# Designing a minibinder against serine O-acetyltransferase

The binder covered a surface near the start of the target chain, made of a short strand and the loops around it, where nonpolar side chains lay beside acidic ones. The target was serine O-acetyltransferase from a Mycobacterium species, and the binder had 78 residues. All structures and outcomes here were computed, and none came from an experiment.

Target sequence: MSVVIGETTEIGDDVSIYQGVTLGGTGKDTGKRHPTIGDRVIVSSGAKVLGPFKVGNDVKIGAGSVVLKEVPDGCTVVGVPGIIVKRPGQHTEEMNQVDLPDPTTVEMECLRRRIVMLEQKVKELENESIQHSDEK

Starting binder: QEYYRFPISFTIRGLKIDLANRPLPLGPTPVELGGQPAEVRVTLLSDEYARLTIRFDDPDAGRRRRLTIEARATRVPQ

Computed backbone of the complex, before any changes:
Amino acid sequence: MSVVIGETTEIGDDVSIYQGVTLGGTGKDTGKRHPTIGDRVIVSSGAKVLGPFKVGNDVKIGAGSVVLKEVPDGCTVVGVPGIIVKRPGQHTEEMNQVDLPDPTTVEMECLRRRIVMLEQKVKELENESIQHSDEK
Amino acid sequence: QEYYRFPISFTIRGLKIDLANRPLPLGPTPVELGGQPAEVRVTLLSDEYARLTIRFDDPDAGRRRRLTIEARATRVPQ
């Protein structure tokens, strides 16, 4: 999967963009403004940030997420469509979010990701054991 | 020396950068981004993907800045 960064995208300092990420627009016109990404943002694999809005500093965008609107500083966004699952202050009542309308969806996404990452780690450890003895 | 083309174009602080027509070797390469000196370091991750670490001075912030992109790499015949 390739990385696609729209021509008018602006990106801050210390940003990490992983494979399959798109920073683009939702319209059909080229030359339209694309997102403005703040400092220390992580855009995880396969995430799509679509539209001429700002992603704040210290934001984490979960893998495969689709972000369609502005994200305040310090937030974590997960899902399709992207839902802010962590932010300072706003989530005081939502940090009691055992009561949230859809806490199961967020937790399922986190668990699913953890399973995939663990399966990947097991494969890597197995392969490294074999390849280490066959190093050139 | 092997060179790679990266089909990406992006803007940093309003400066437009186009790497699609600028083949780059592995390792650090000094470049000019919008009239400013910068460095692009290319590290292969696989036959098709590389990590580009772009470092440049940001006079407005008074510091050196860093951007990391993982992108598809196309080998350019010598």

In the starting model, the binder's strand 6 paired with the target through backbone hydrogen bonds, from Arg66, Thr68 and Glu70 to target Asp14, Val15 and Ile17. Binder Leu67 packed against target Ile11, Val15 and Ile17, while binder Arg63, Arg65 and Arg66 formed salt bridges with target aspartates. Each new design was made from the best design so far and compared with it.

## The binder's strands 2 and 6

K16N replaced a strand 2 lysine that had no steady contact with the target. What it did to predicted binding was leave it about as it was. Asn16 made no contact either, although binder Arg13 now touched target Glu10. The mutation was not kept.

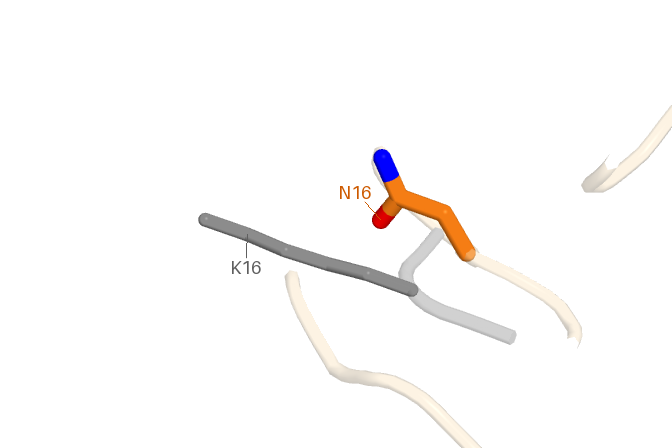
K16N, with the old side chain gray and the new one orange; target residues, blue in these close-ups, are too distant to appear here. The close-ups each come from a single predicted structure, whose polar contacts are dashed; only those that persist from model to model count as bonds in the text.

R72I changed a strand 6 arginine that only grazed target Met1 and Ser2. It seemed from the prediction that this variant bound about as strongly as the best design so far. Its pose was uncertain, so no contacts could be assigned to Ile72, and Arg72 stayed.

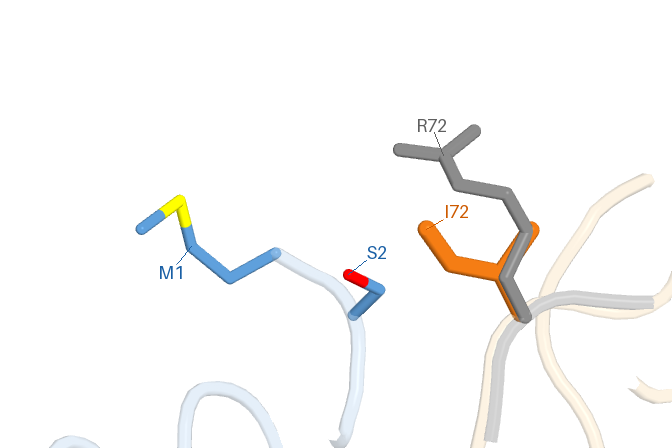
R72I laid onto the earlier pose, beside target Met1 and Ser2.

R63L/R65H/I69L altered strand 6. Arg63 had formed a salt bridge with target Asp13, Arg65 had bridged to Asp13 and Asp39 and packed against Gly12 and Asp13, and Ile69 had touched Val3. Together, these mutations left predicted affinity much as it was. Leu63 made no contact, His65 rested on target Asp13, Leu69 lay against Ile17, and binder Tyr49 reached Gln19. The lost salt bridges may have been worth little, or the new packing may have offset them. The set was dropped.

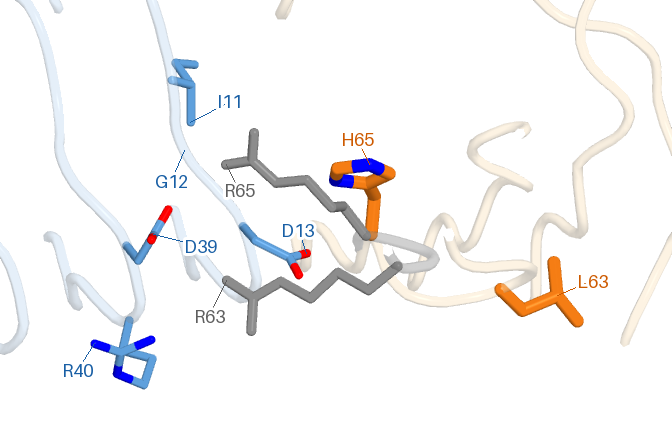
R65H and R63L with target Ile11, Gly12, Asp13, Asp39 and Arg40.

## Strand 1 and nearby loops

R13N replaced a loop arginine that had no steady target contact in the starting design. Its effect on predicted binding was to strengthen it greatly. Asn13 made a backbone-to-backbone hydrogen bond with target Thr9, packed against Glu10 and hydrogen bonded to the backbone of Ile11. Binder Ile12 also gained contact with Thr9, while Arg65 lost its salt bridge to target Asp13. A short polar side chain probably let the loop settle against the target's main chain. This became the best design so far.

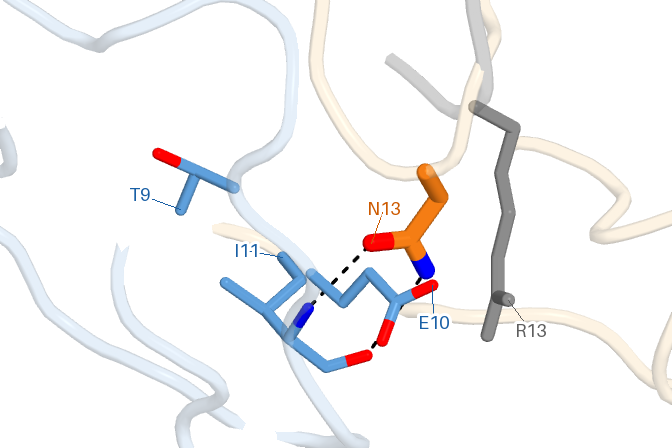
R13N with target Thr9, Glu10 and Ile11, the old binder laid onto the new pose.

S9A/N21E changed a strand 1 serine and a loop asparagine, neither in steady contact with the target. The variant appeared to bind about as strongly as the best design so far in the prediction. Both new side chains also stayed clear of the target, and neither was kept.

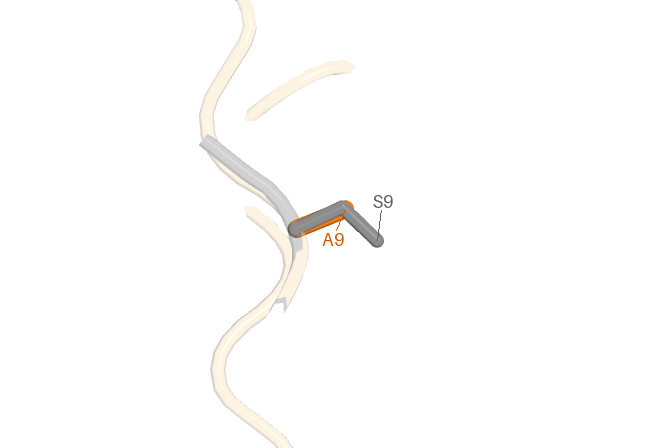
S9A, with no target residue near enough to draw.

S9A was then tried alone, removing a hydroxyl that had no target partner. Predicted affinity stayed about the same. Ala9 made no contact, suggesting that this side chain mattered little to the interface, and Ser9 remained.

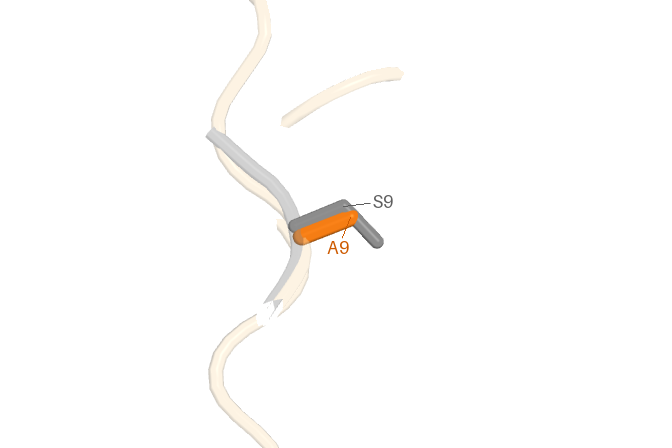
S9A alone, with no target residue in range.

## Facing the target's acidic loops

I12F/D60K/R66H changed several regions at once. Ile12, in strand 1, had packed against target Ile5, Thr9 and Ile11, while the loop residue Asp60 had no steady contact. Arg66 had hydrogen bonded to the backbone of target Asp13, paired main chains with Asp14 and Val15, and formed a salt bridge with Asp14. What the combination did to predicted binding was weaken it severely. No reliable pose emerged, so this design could not show which mutation was responsible. It was discarded.

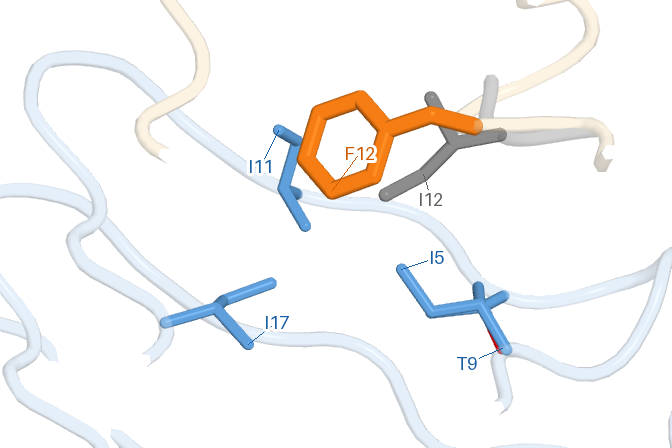
I12F laid onto the earlier pose, with target Ile5, Thr9, Ile11 and Ile17.

R66H alone replaced the arginine that bridged to target Asp14 and bonded to the neighboring backbone. It seemed that this variant bound far less strongly in the prediction, again without a dependable pose. Histidine at this position was therefore enough to cause a large setback, which left the effect of I12F unknown. Arg66 stayed.

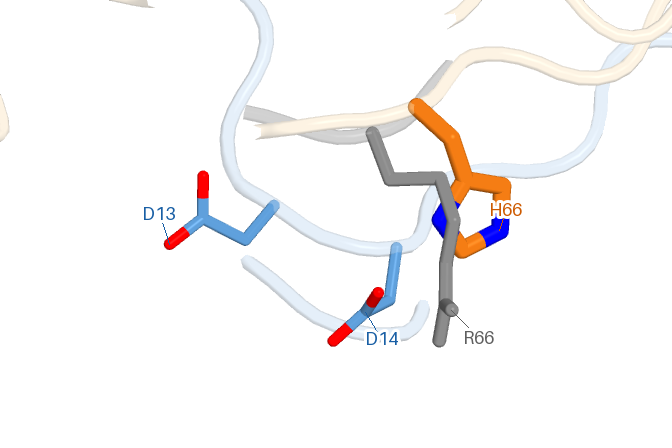
R66H beside target Asp13 and Asp14.

A61D put a charge on a loop position that had no steady target contact. It greatly improved predicted affinity. Asp61 itself made no contact. Elsewhere, binder Glu70 gained a hydrogen bond to the backbone of target Gln19, binder Ile12 lost contact with Thr9, and binder Asp60 came close to the like-charged target Glu10. These mixed changes did not explain so large a gain, though an effect on loop shape was possible. A61D was carried forward.

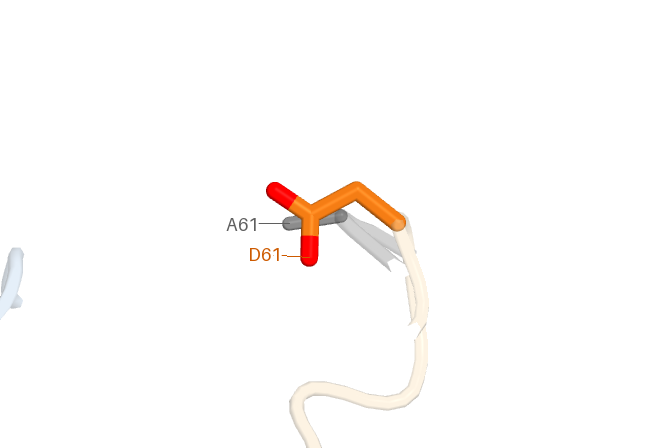
A61D, with no target residue close enough to show.

S9A/R66H changed the noncontacting Ser9 together with Arg66, the salt-bridge partner of target Asp14. The effect on modelled binding was a sharp weakening. Ala9 touched nothing, and His66 kept the backbone bonds but lost the salt bridge. Binder Ile69 lost its packing against target Val3 and Ile17, and Glu70 lost its bond to Gln19, although Ile12 regained Thr9. Given the earlier single mutations, R66H was the likelier cause. The pair was set aside.

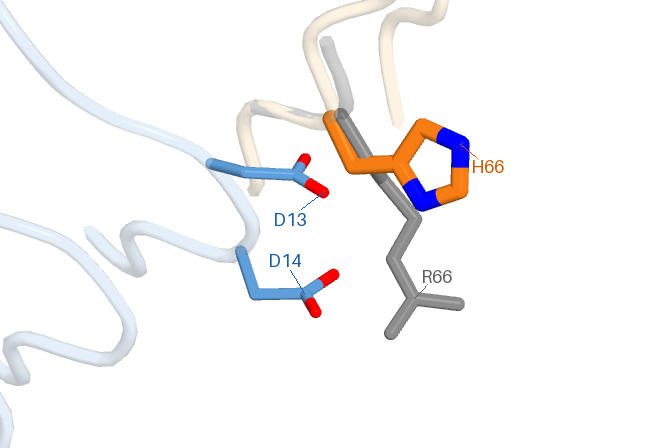
R66H from the S9A/R66H design, with target Asp13 and Asp14.

A20R replaced a loop alanine that lay clear of the target. The variant was predicted to bind about as strongly as the best design so far. Arg20 found no partner, so extra positive charge here seemed to offer nothing, even against an acidic surface. It was not kept.

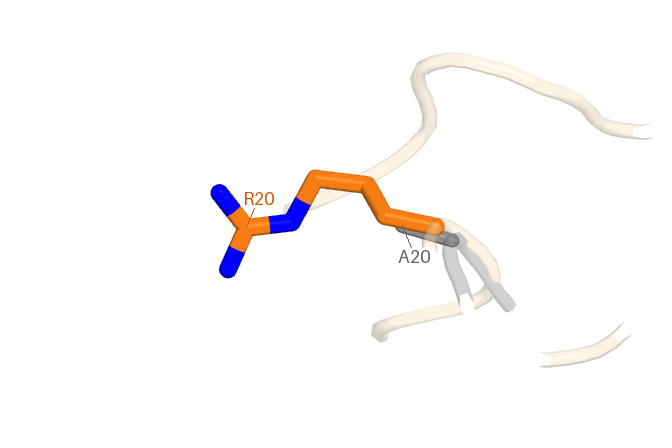
A20R, with no target residue within drawing distance.

R66H was next tried alone in the design carrying Asp61, where Arg66 still bridged to target Asp14. It weakened predicted affinity. His66 preserved the backbone bonds but made no side-chain bond to Asp14, and binder Asp60 no longer lay near target Glu10. Losing the hold on Asp14 probably outweighed any relief from that repulsion, and Arg66 was retained.

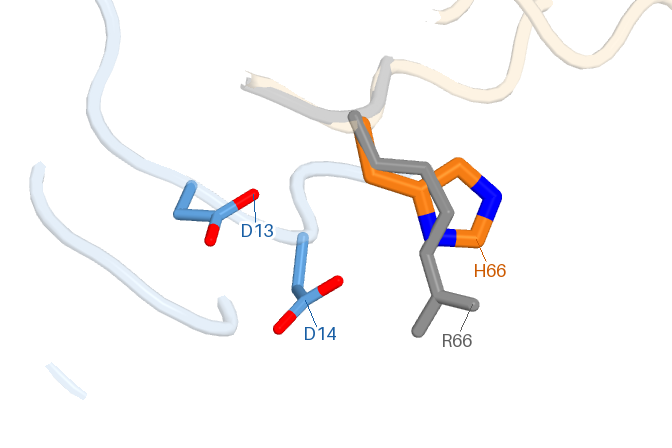
R66H in the Asp61 background, next to target Asp13 and Asp14.

E2H/Y49F/D60K changed a loop glutamate without target contacts, a strand 5 tyrosine that by now only brushed target Met1 and Gln19, and the aspartate near target Glu10. What these mutations did to predicted binding was strengthen it. His2 made no contact, Phe49 packed against Gln19, and Lys60 formed a salt bridge with Glu10. Turning repulsion into attraction was a plausible reason, but no design isolated it. All three were carried forward.

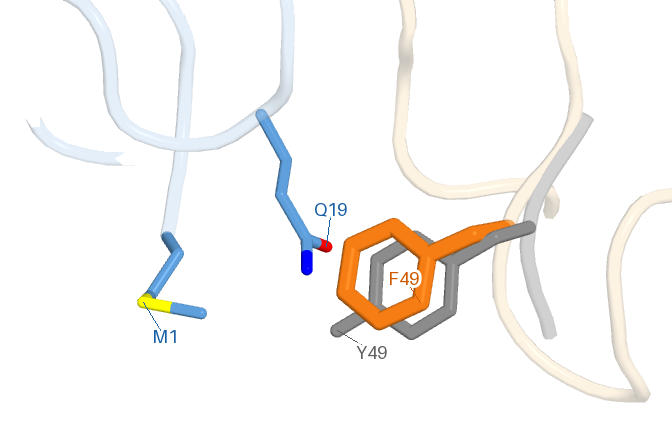
Y49F with target Met1 and Gln19.

## Strands 1 and 6 at the interface

F10Y/R63K changed a strand 1 phenylalanine that packed against target Ile5 and a strand 6 arginine now in only marginal contact with target Asp13. It seemed that the variant bound more strongly than the best design so far in the prediction. Tyr10 packed against both Val3 and Ile5 and hydrogen bonded to the backbone of Val3. Lys63 made no steady contact, while binder Arg65 gained packing against Asp13. The added hydroxyl offered a likely explanation, although the mutations were not separated. Both were kept.

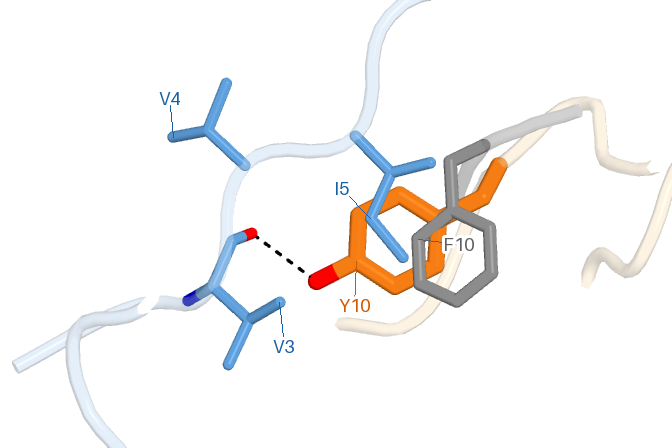
F10Y with target Val3, Val4 and Ile5.

Y10W replaced that tyrosine, with its bond to target Val3 and its packing against Val3 and Ile5. The mutation lowered predicted affinity. Trp10 kept the packing but lost the hydrogen bond. Binder Ile69 also lost contact with target Val3 and Ile17, and Arg65 with Gly12. The larger ring may have displaced strand 6 while failing to replace the hydroxyl, so Tyr10 stayed.

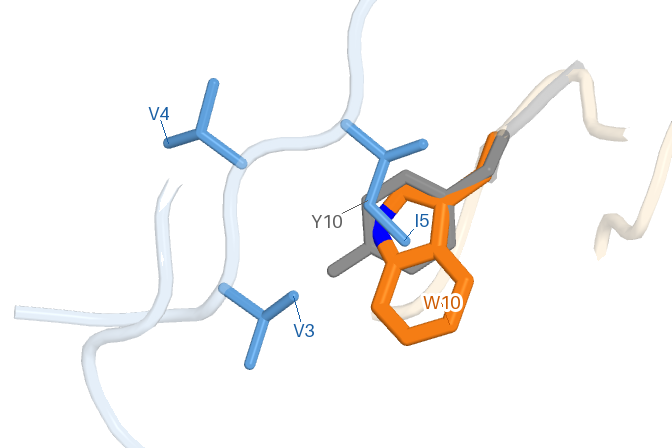
Y10W with target Val3, Val4 and Ile5.

T11R changed a strand 1 threonine that packed against target Glu7. Its effect on computed binding was to leave it essentially as it was. Arg11 also packed against Glu7 but formed no salt bridge, which may explain why the charge brought no benefit. Thr11 remained.

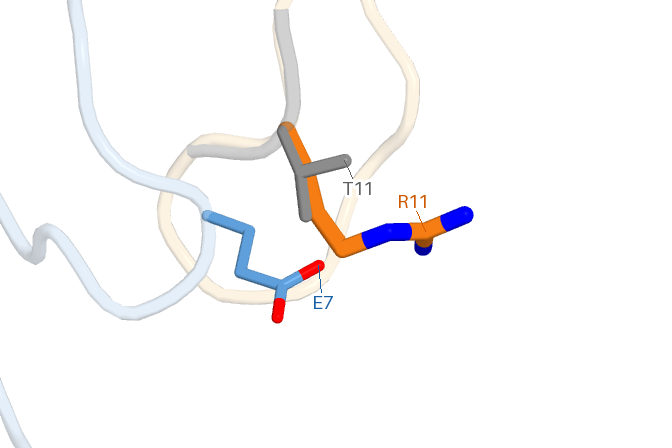
T11R beside target Glu7.

R66N replaced the arginine that formed the salt bridge with target Asp14 and bonded to the surrounding backbone. This variant was predicted to bind about as strongly as the best design so far. Asn66 kept the backbone bonds, and it both hydrogen bonded to Asp14 and packed against it. Positive charge therefore seemed dispensable here, provided the side chain still engaged Asp14, which histidine had not done in the earlier backgrounds. With no gain, Arg66 stayed.

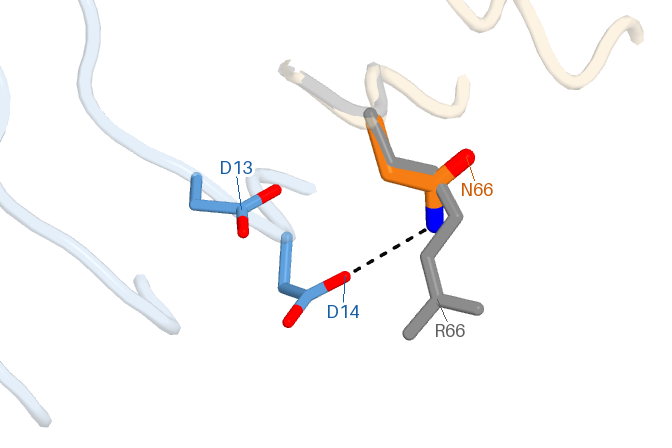
R66N beside target Asp13 and Asp14.

## The whole interface

The best design overall carried E2H/F10Y/R13N/Y49F/D60K/A61D/R63K. It was predicted to bind far better than the starting design, with a confidently modelled interface.

Final binder: QHYYRFPISYTINGLKIDLANRPLPLGPTPVELGGQPAEVRVTLLSDEFARLTIRFDDPKDGKRRRLTIEARATRVPQ

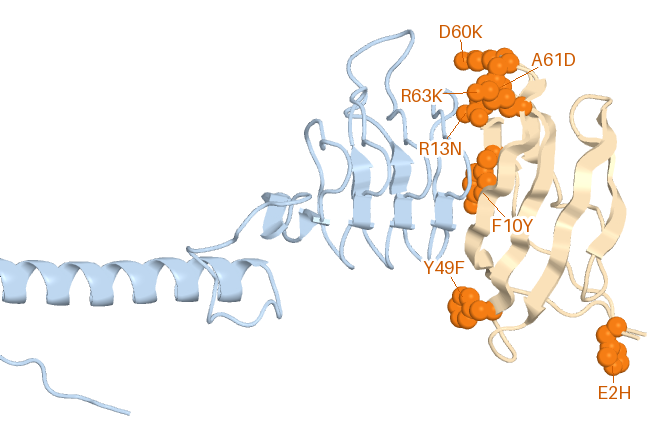
The final complex, with the target pale blue, the binder pale orange and side chains that differ from the start as orange spheres.

The predictions favored a binder whose strand 6 paired with the target backbone at Asp14, Val15 and Ile17, with Glu70 also bonding to Gln19. Binder Ile12, Leu67 and Ile69 supplied nonpolar cover for target Val3, Ile5, Ile11, Val15 and Ile17. Binder position 66 needed a side chain able to bond to Asp14, either arginine or asparagine. Position 13 favored asparagine against target Thr9 to Ile11, and position 10 favored tyrosine, which combined packing with a bond to the Val3 backbone.

Asp61 was also favored, for unclear reasons. Lys60 opposite target Glu10 and Phe49 against Gln19 looked suitable, though they gained only as part of a group. The predictions argued against histidine at binder position 66 and tryptophan at position 10, and they gave no reward for added positive charge that found no salt-bridge partner at positions 11 and 20.